Biochemist: A phenylalanine sits in a helix near the start of our target, a DUF2642 domain-containing protein from Paenibacillus. How does the minibinder meet it?

The target sequence: MNFRQLLRGYLGTVVEIITAHGVTAGTLQSVGSSTLTLKVPPILNGPSGQTAAIPLQSIEFVRIPADG

The starting binder: MVEIDRELARRMSKVLKKRFKEEVEEKGMRPAIVWDKKKKKYLIILFDINDDEDEDGIFPFKDLRHLLEFMAEVAEELGEEEEYEIFKNLLEKL

Co-folded model of the target and the binder:
Amino acid sequence: MNFRQLLRGYLGTVVEIITAHGVTAGTLQSVGSSTLTLKVPPILNGPSGQTAAIPLQSIEFVRIPADG
Amino acid sequence: MVEIDRELARRMSKVLKKRFKEEVEEKGMRPAIVWDKKKKKYLIILFDINDDEDEDGIFPFKDLRHLLEFMAEVAEELGEEEEYEIFKNLLEKL
Repeated sequence: MNFRQLLRGYLGTVVEIITAHGVTAGTLQSVGSSTLTLKVPPILNGPSGQTAAIPLQSIEFVRIPADG
Repeated sequence: MVEIDRELARRMSKVLKKRFKEEVEEKGMRPAIVWDKKKKKYLIILFDINDDEDEDGIFPFKDLRHLLEFMAEVAEELGEEEEYEIFKNLLEKL
């Protein structure tokens, strides 16, 4: 098993990704060979949530919160 | 309650990158930590940024205490005194 395969087990769930630049939380949308994407909730009455792209090599910590 | 914030995650990453320096610098690998709060699992993963087909190093830990004990042991071996003290202090709060 590799990191990408493990992360794909969390597709469709809320995750928190920590990099040197900060913390991004969202629903795990895709896991590619070099990049994952998150669907990030909208903050106000704006458009649908945005997609955040995170290079796998930048990831220091992945947290899957408890249900609820 | 001990939580892993960005600062702690960064310090853990620093120690792991030094511990696996050869793998990081010469083999294109990276350490990452996975904390699954639903399943109460902690993993250190050493993954290849250039090869998505081979198996990665996956190191499971029973709980946060065991992860922090490992991190403190590694920091001590490496002479990373500041990180060692931070990890030991967190262990005392558990």

Structural biologist: Binder A32, I45 and F47 gather around that residue, F3. The binder's first strand also pairs with the target's backbone from E60 to I64, while its first helix lies against target I18 and F61. Every structure and effect here is a prediction, with no binding measurements behind it.

Biochemist: What happens with A32H+K37N+D52S?

Structural biologist: Binder A32 touches target F3, K37 lies along R63, P65 and A66, and D52 meets N2, R4 and S33. By the model, this mutant is less likely to bind. H32 adds hydrogen bonds to the target backbone, but N37 leaves R63 and S52 loses its partners. Those losses may outweigh the gain.

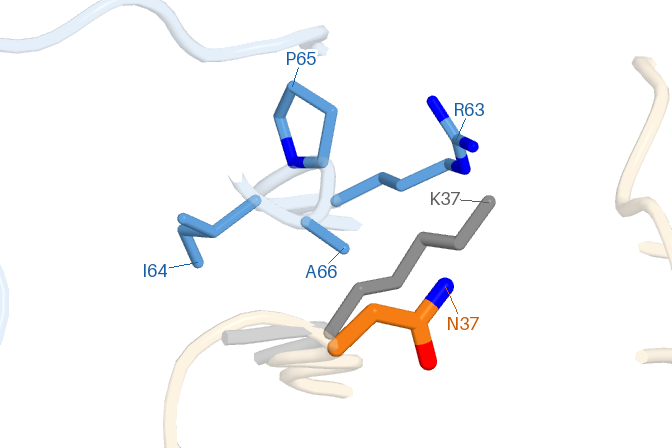
K37N beside target R63, I64, P65 and A66, with the old side chain gray, the new one orange and target residues blue. These views use one predicted model apiece and draw its polar contacts as dashes; the discussion ignores those that don't recur across predictions.

Biochemist: And A32V+K37E, from the same start?

Structural biologist: Again, the outgoing alanine meets target F3 and the lysine lies beside R63. The model finds this pair more likely to bind, so it becomes the baseline. V32 keeps F3, and E37 forms a salt bridge with R63. Opposite charges and a fuller hydrophobic side chain could both help.

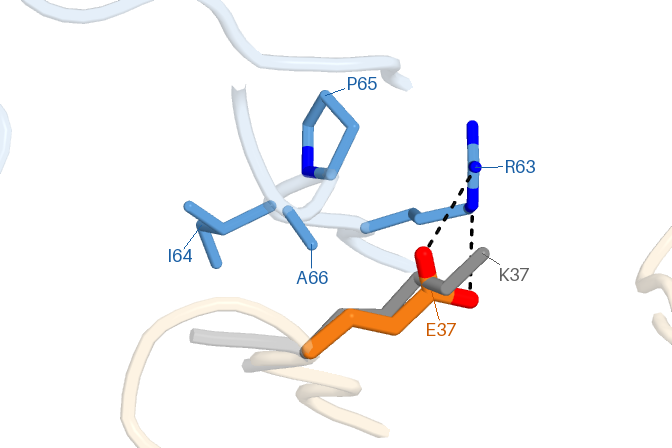
K37E with target R63, I64, P65 and A66.

Biochemist: What about K17R+I33T+E55D?

Structural biologist: Binder K17 forms a salt bridge with target E60, I33 pairs with the target strand and touches F61, and E55 meets M1. The predicted likelihood of binding is about unchanged, and the baseline stays. R17 loses the bridge, D55 hydrogen-bonds to M1's backbone, and T33 keeps the old contacts, probably because threonine is also a branched residue suited to strands.

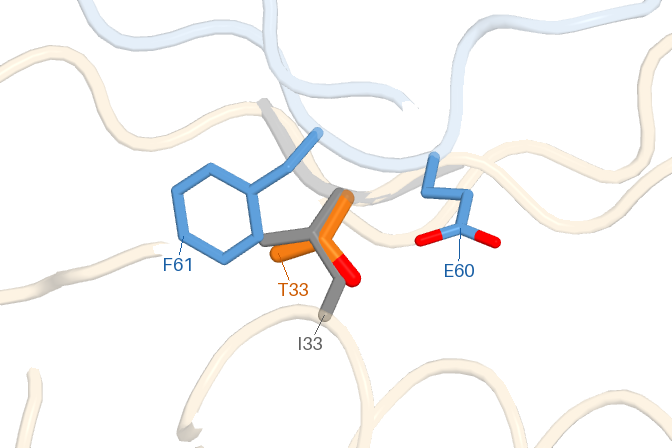
I33T next to target E60 and F61.

Biochemist: Suppose we take I4V+I33V.

Structural biologist: Both isoleucines rest against target F61. Shortening them makes binding more likely in the model, and both valines carry forward. V4 now touches target R63 as well, while V33 preserves the backbone bonds to E60 and V62. Smaller side chains may fit better around F61, though the contacts explain little.

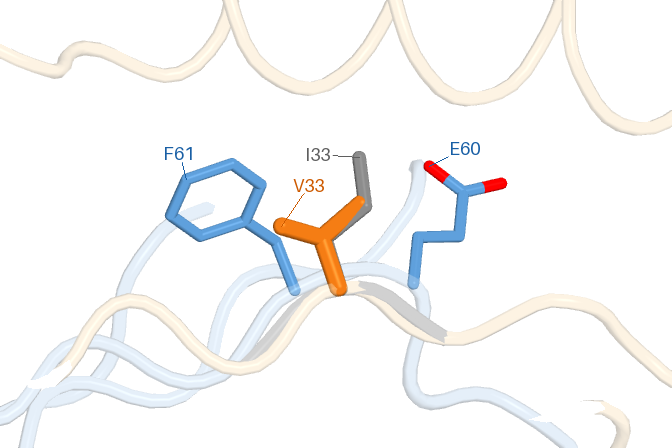
I33V alongside target E60 and F61.

Biochemist: How does D36M+I58V compare?

Structural biologist: Binder D36 hydrogen-bonds to target Y10 and touches I64, and I58 meets M1. The model rates this mutant about as likely to bind as the baseline, which remains. M36 touches Y10 without the hydrogen bond, and V58 still reaches M1. That bond appears dispensable here, perhaps offset by binder V34's new contacts with target F3 and I64.

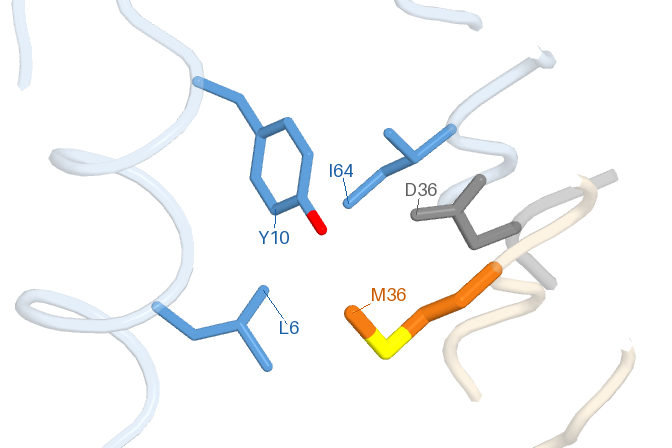
D36M near target L6, Y10 and I64.

Biochemist: What does V32F+F47Y+D48G do?

Structural biologist: Binder V32 contacts target F3 and I59, F47 contacts F3, R4 and L56, and D48 grazes R4. This mutant is far less likely to bind, by the model. F32 extends to E60 and V62, Y47 loses R4, and G48 has no lasting partner. Binder V33 also loses its backbone bond to target E60. Added bulk may pry the strands apart, and glycine may loosen the binder's own strand.

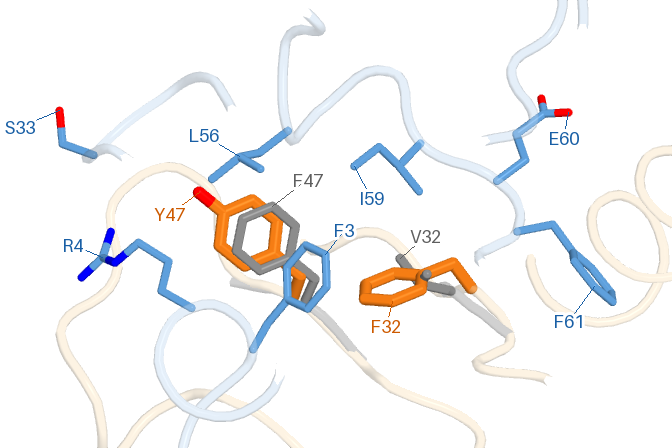
V32F and F47Y among target F3, R4, S33, L56, I59, E60 and F61.

Biochemist: Where does V33L+E37R+F47N land?

Structural biologist: Binder V33 touches target F61, E37 has its salt bridge with R63, and F47 covers the patch around F3. Predicted binding becomes less likely. L33 keeps the strand pairing, but R37 no longer meets R63, and N47 retains only F3. Like-charge repulsion and lost hydrophobic cover are both plausible causes.

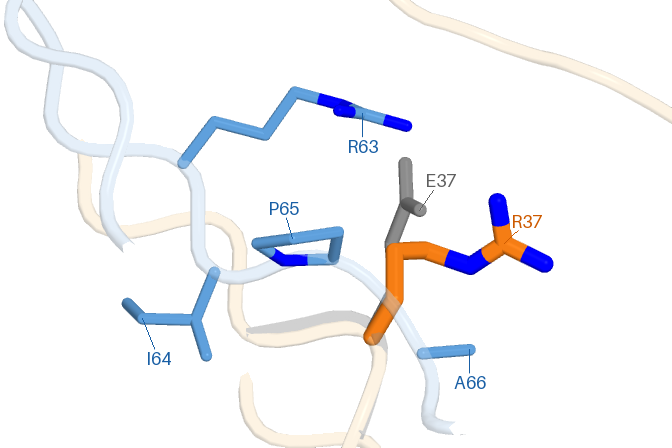
E37R by target R63, I64, P65 and A66.

Biochemist: And E3R+W35Q+E37D?

Structural biologist: Binder E3 has no persistent target partner, W35 lies against target F61 and R63, and E37 is still paired with R63. The model judges the mutant more likely to bind, and all three substitutions enter the baseline. R3 forms a salt bridge with target E16, despite sitting near the positive R63. Q35 keeps tryptophan's contacts and adds a hydrogen bond to R63, while D37 gives up its bridge. The new polar pairings may more than repay that loss, but the credit can't be divided.

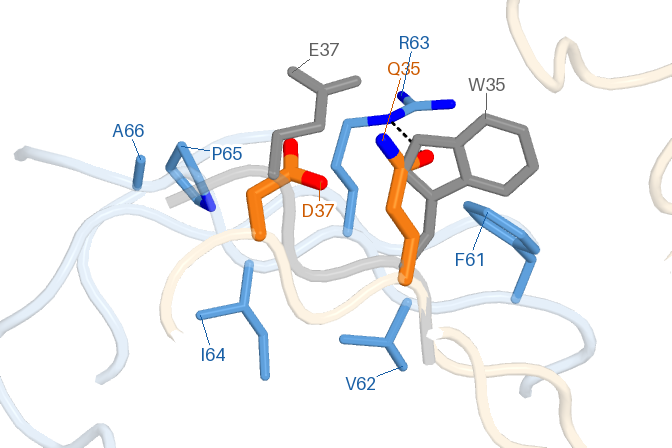
W35Q and E37D along target F61, V62, R63, I64, P65 and A66.

Biochemist: What comes of R6K+Y42M?

Structural biologist: Binder R6 lies over target I18, H21 and G22 and hydrogen-bonds to A20's backbone, while Y42 only brushes F61. Binding is neither clearly more nor less likely in the model, so the baseline holds. K6 keeps I18 and G22, and M42 stays peripheral. The arginine's extra contacts seem to matter little.

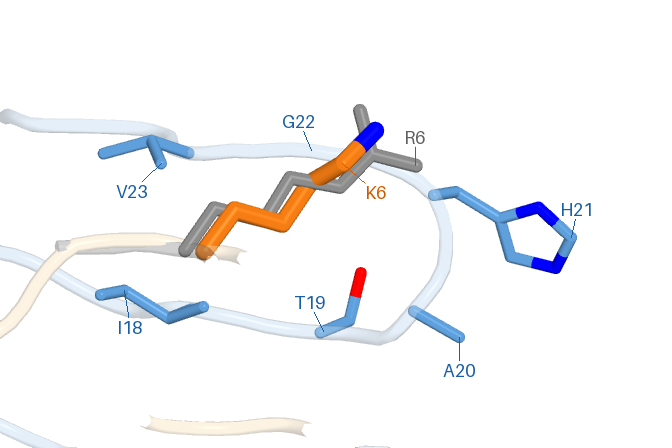
R6K against target I18, T19, A20, H21, G22 and V23.

Biochemist: How about A9I+F47K?

Structural biologist: Binder A9 sits against target I18 and F61, and F47 against F3, R4 and L56. The prediction makes this mutant less likely to bind. I9 additionally reaches E60. K47 keeps F3, touches Q57 and hydrogen-bonds to I59's backbone, but loses R4 and L56. Lysine probably suits this largely hydrophobic patch poorly, although isoleucine could also crowd the helix contact.

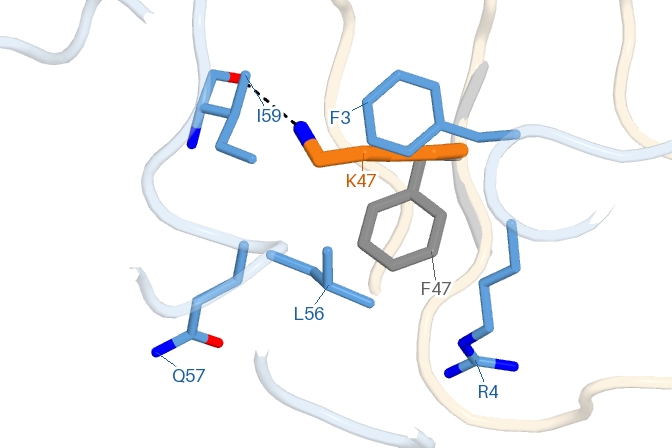
F47K with target F3, R4, L56, Q57 and I59.

Biochemist: What is the effect of R6H+V34L+Y42N?

Structural biologist: Binder R6 covers the target's I18 to G22 stretch, V34 lightly touches F3, L6, V62 and I64, and Y42 skims F61. The modelled chance of binding drops. H6 hydrogen-bonds to the backbone of T19 and A20, L34 settles against V62 and I64, and N42 leaves the interface. Binder Q35 no longer lies against target R63, hinting at a disturbed strand, but the cause is unclear.

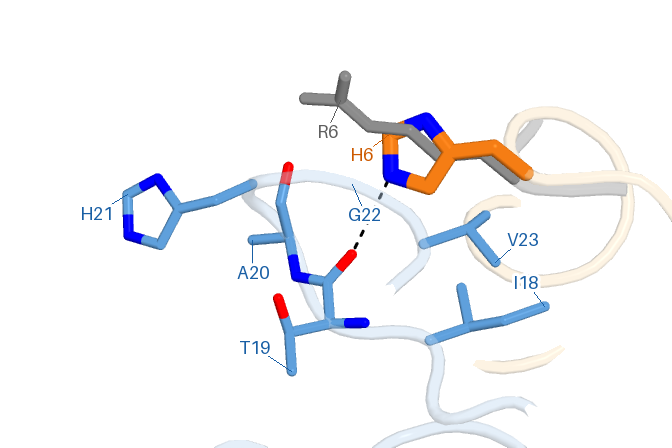
R6H near target I18, T19, A20, H21, G22 and V23.

Biochemist: And if we make Q35L+K39E+D48Y?

Structural biologist: Binder Q35 hydrogen-bonds to target R63, K39 grazes Y10, and D48 has a backbone hydrogen bond with R4. Together, the substitutions leave the model's design less likely to bind. Y48 keeps that bond, and E39 loses touch with the target. L35 retains F61 and the strand pairing but loses R63, which may matter because a leucine side chain cannot accept a hydrogen bond.

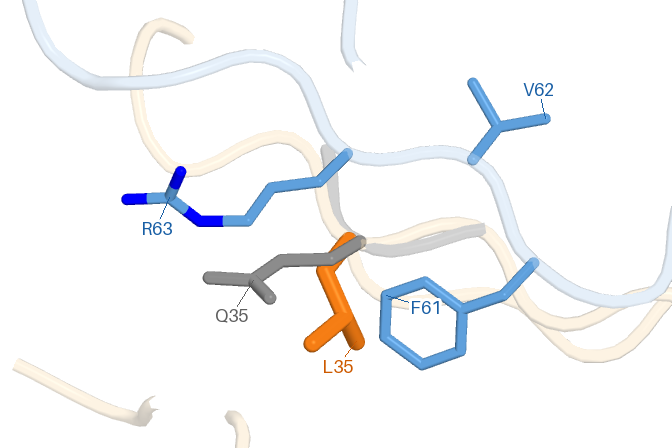
Q35L beside target F61, V62 and R63.

Biochemist: What does D37E+K39R give?

Structural biologist: Binder D37 pairs with target I64's backbone and touches P65 and A66, while K39 sits at the edge of Y10. By the model, binding is less likely. E37 reaches R63 without restoring the salt bridge, and R39 remains marginal. Neighbouring binder K38 loses its contact with target Y10 and its hydrogen bond to A66, so the loop may sit less well.

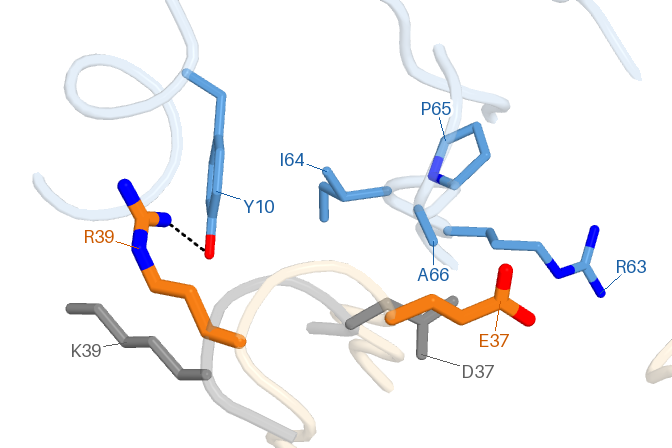
D37E and K39R with target Y10, R63, I64, P65 and A66.

Biochemist: And D37N+K39R?

Structural biologist: The same residues go, the aspartate by target I64 to A66 and the lysine near Y10. The model sees essentially no change in the likelihood of binding, and the baseline stands. N37 adds a hydrogen bond to I64's backbone, R39 bonds to Y10, and binder K38 forms a salt bridge with target D67. Only position 37 differs from the previous mutant, suggesting that in this background a short side chain matters more there than a negative charge.

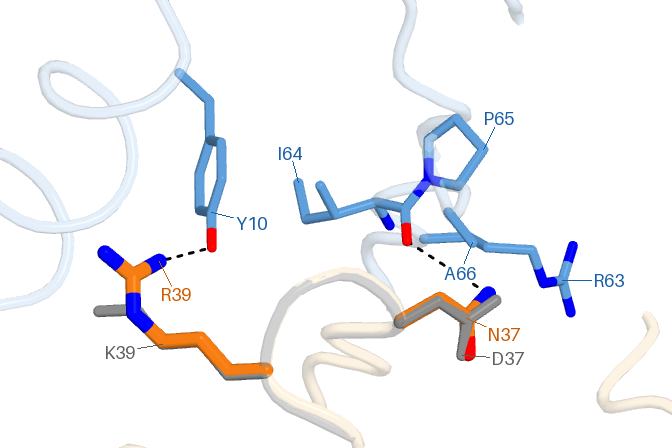
D37N and K39R beside target Y10, R63, I64, P65 and A66.

Biochemist: What about K39R+D48Q?

Structural biologist: Binder K39 has its faint contact with target Y10, and D48 its backbone bond with R4. This combination is less likely to bind, the model says. R39 rests on Y10 and hydrogen-bonds to G9's backbone, but Q48 only brushes R4, and binder Q35 loses its hydrogen bond to target R63. Since K39R is tolerated alongside D37N, suspicion leans toward D48Q, without proof.

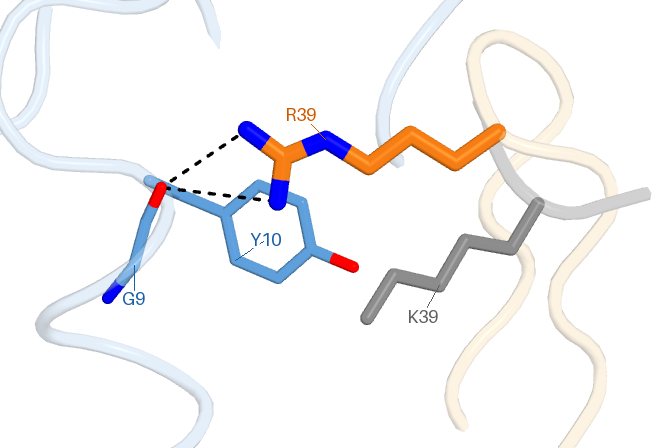
K39R next to target G9 and Y10.

Biochemist: How does V34L+Q35H fare?

Structural biologist: Binder V34 loosely contacts target F3, L6, V62 and I64, and Q35 engages F61 and R63. The mutant comes out less likely to bind in the prediction. L34 touches V62 and I64, while H35 keeps F61 and the backbone pairing but loses R63. Both mutants containing L34 fall behind, as do both replacing Q35, so either substitution could be responsible.

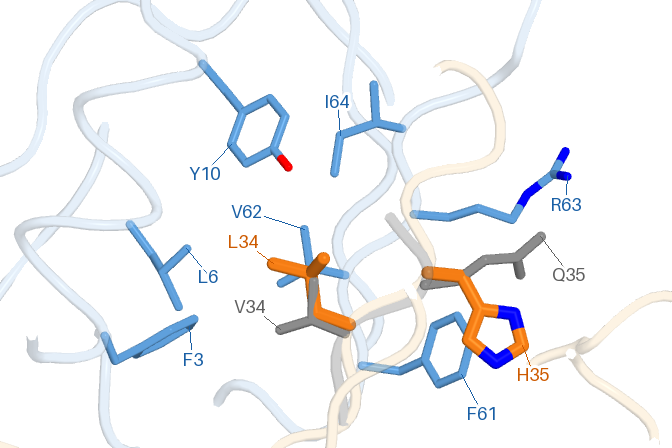
Q35H and V34L among target F3, L6, Y10, F61, V62, R63 and I64.

Biochemist: Which design is best overall?

Structural biologist: The baseline carrying E3R+I4V+A32V+I33V+W35Q+K37D. By the model, it is far more likely to bind than the start, and its interface is predicted with confidence.

Its sequence: MVRVDRELARRMSKVLKKRFKEEVEEKGMRPVVVQDDKKKKYLIILFDINDDEDEDGIFPFKDLRHLLEFMAEVAEELGEEEEYEIFKNLLEKL

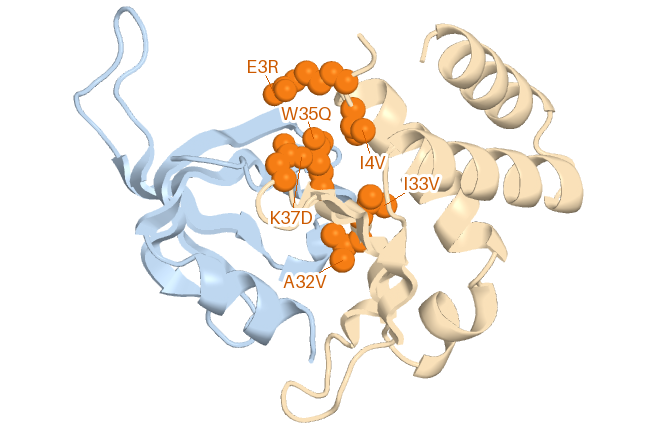
The whole final complex, with the target pale blue, the binder pale orange and side chains that differ from the start as orange spheres.

Biochemist: So what does this target want from a binder?

Structural biologist: The predictions favor backbone pairing from binder positions 33, 35 and 37 to target E60, V62 and I64, with hydrophobic cover on either side. Around target F3, that means valine at binder position 32, isoleucine at 45 and phenylalanine at 47. Around target F61, it means compact side chains, with valine at 4 and 33 and alanine at 9.

Among polar contacts, they favor glutamine at binder position 35 for target R63, arginine at 3 for target E16, and a short aspartate or asparagine at 37. Positions 6 and 36 look more tolerant.

They argue against large rings at 32, replacing F47, leucine at 34, arginine at 37 and losing the hydrogen bond from 35. Replacements of binder D48 also appear only in mutants that fall behind. All these substitutions come in combinations, so each preference remains an inference.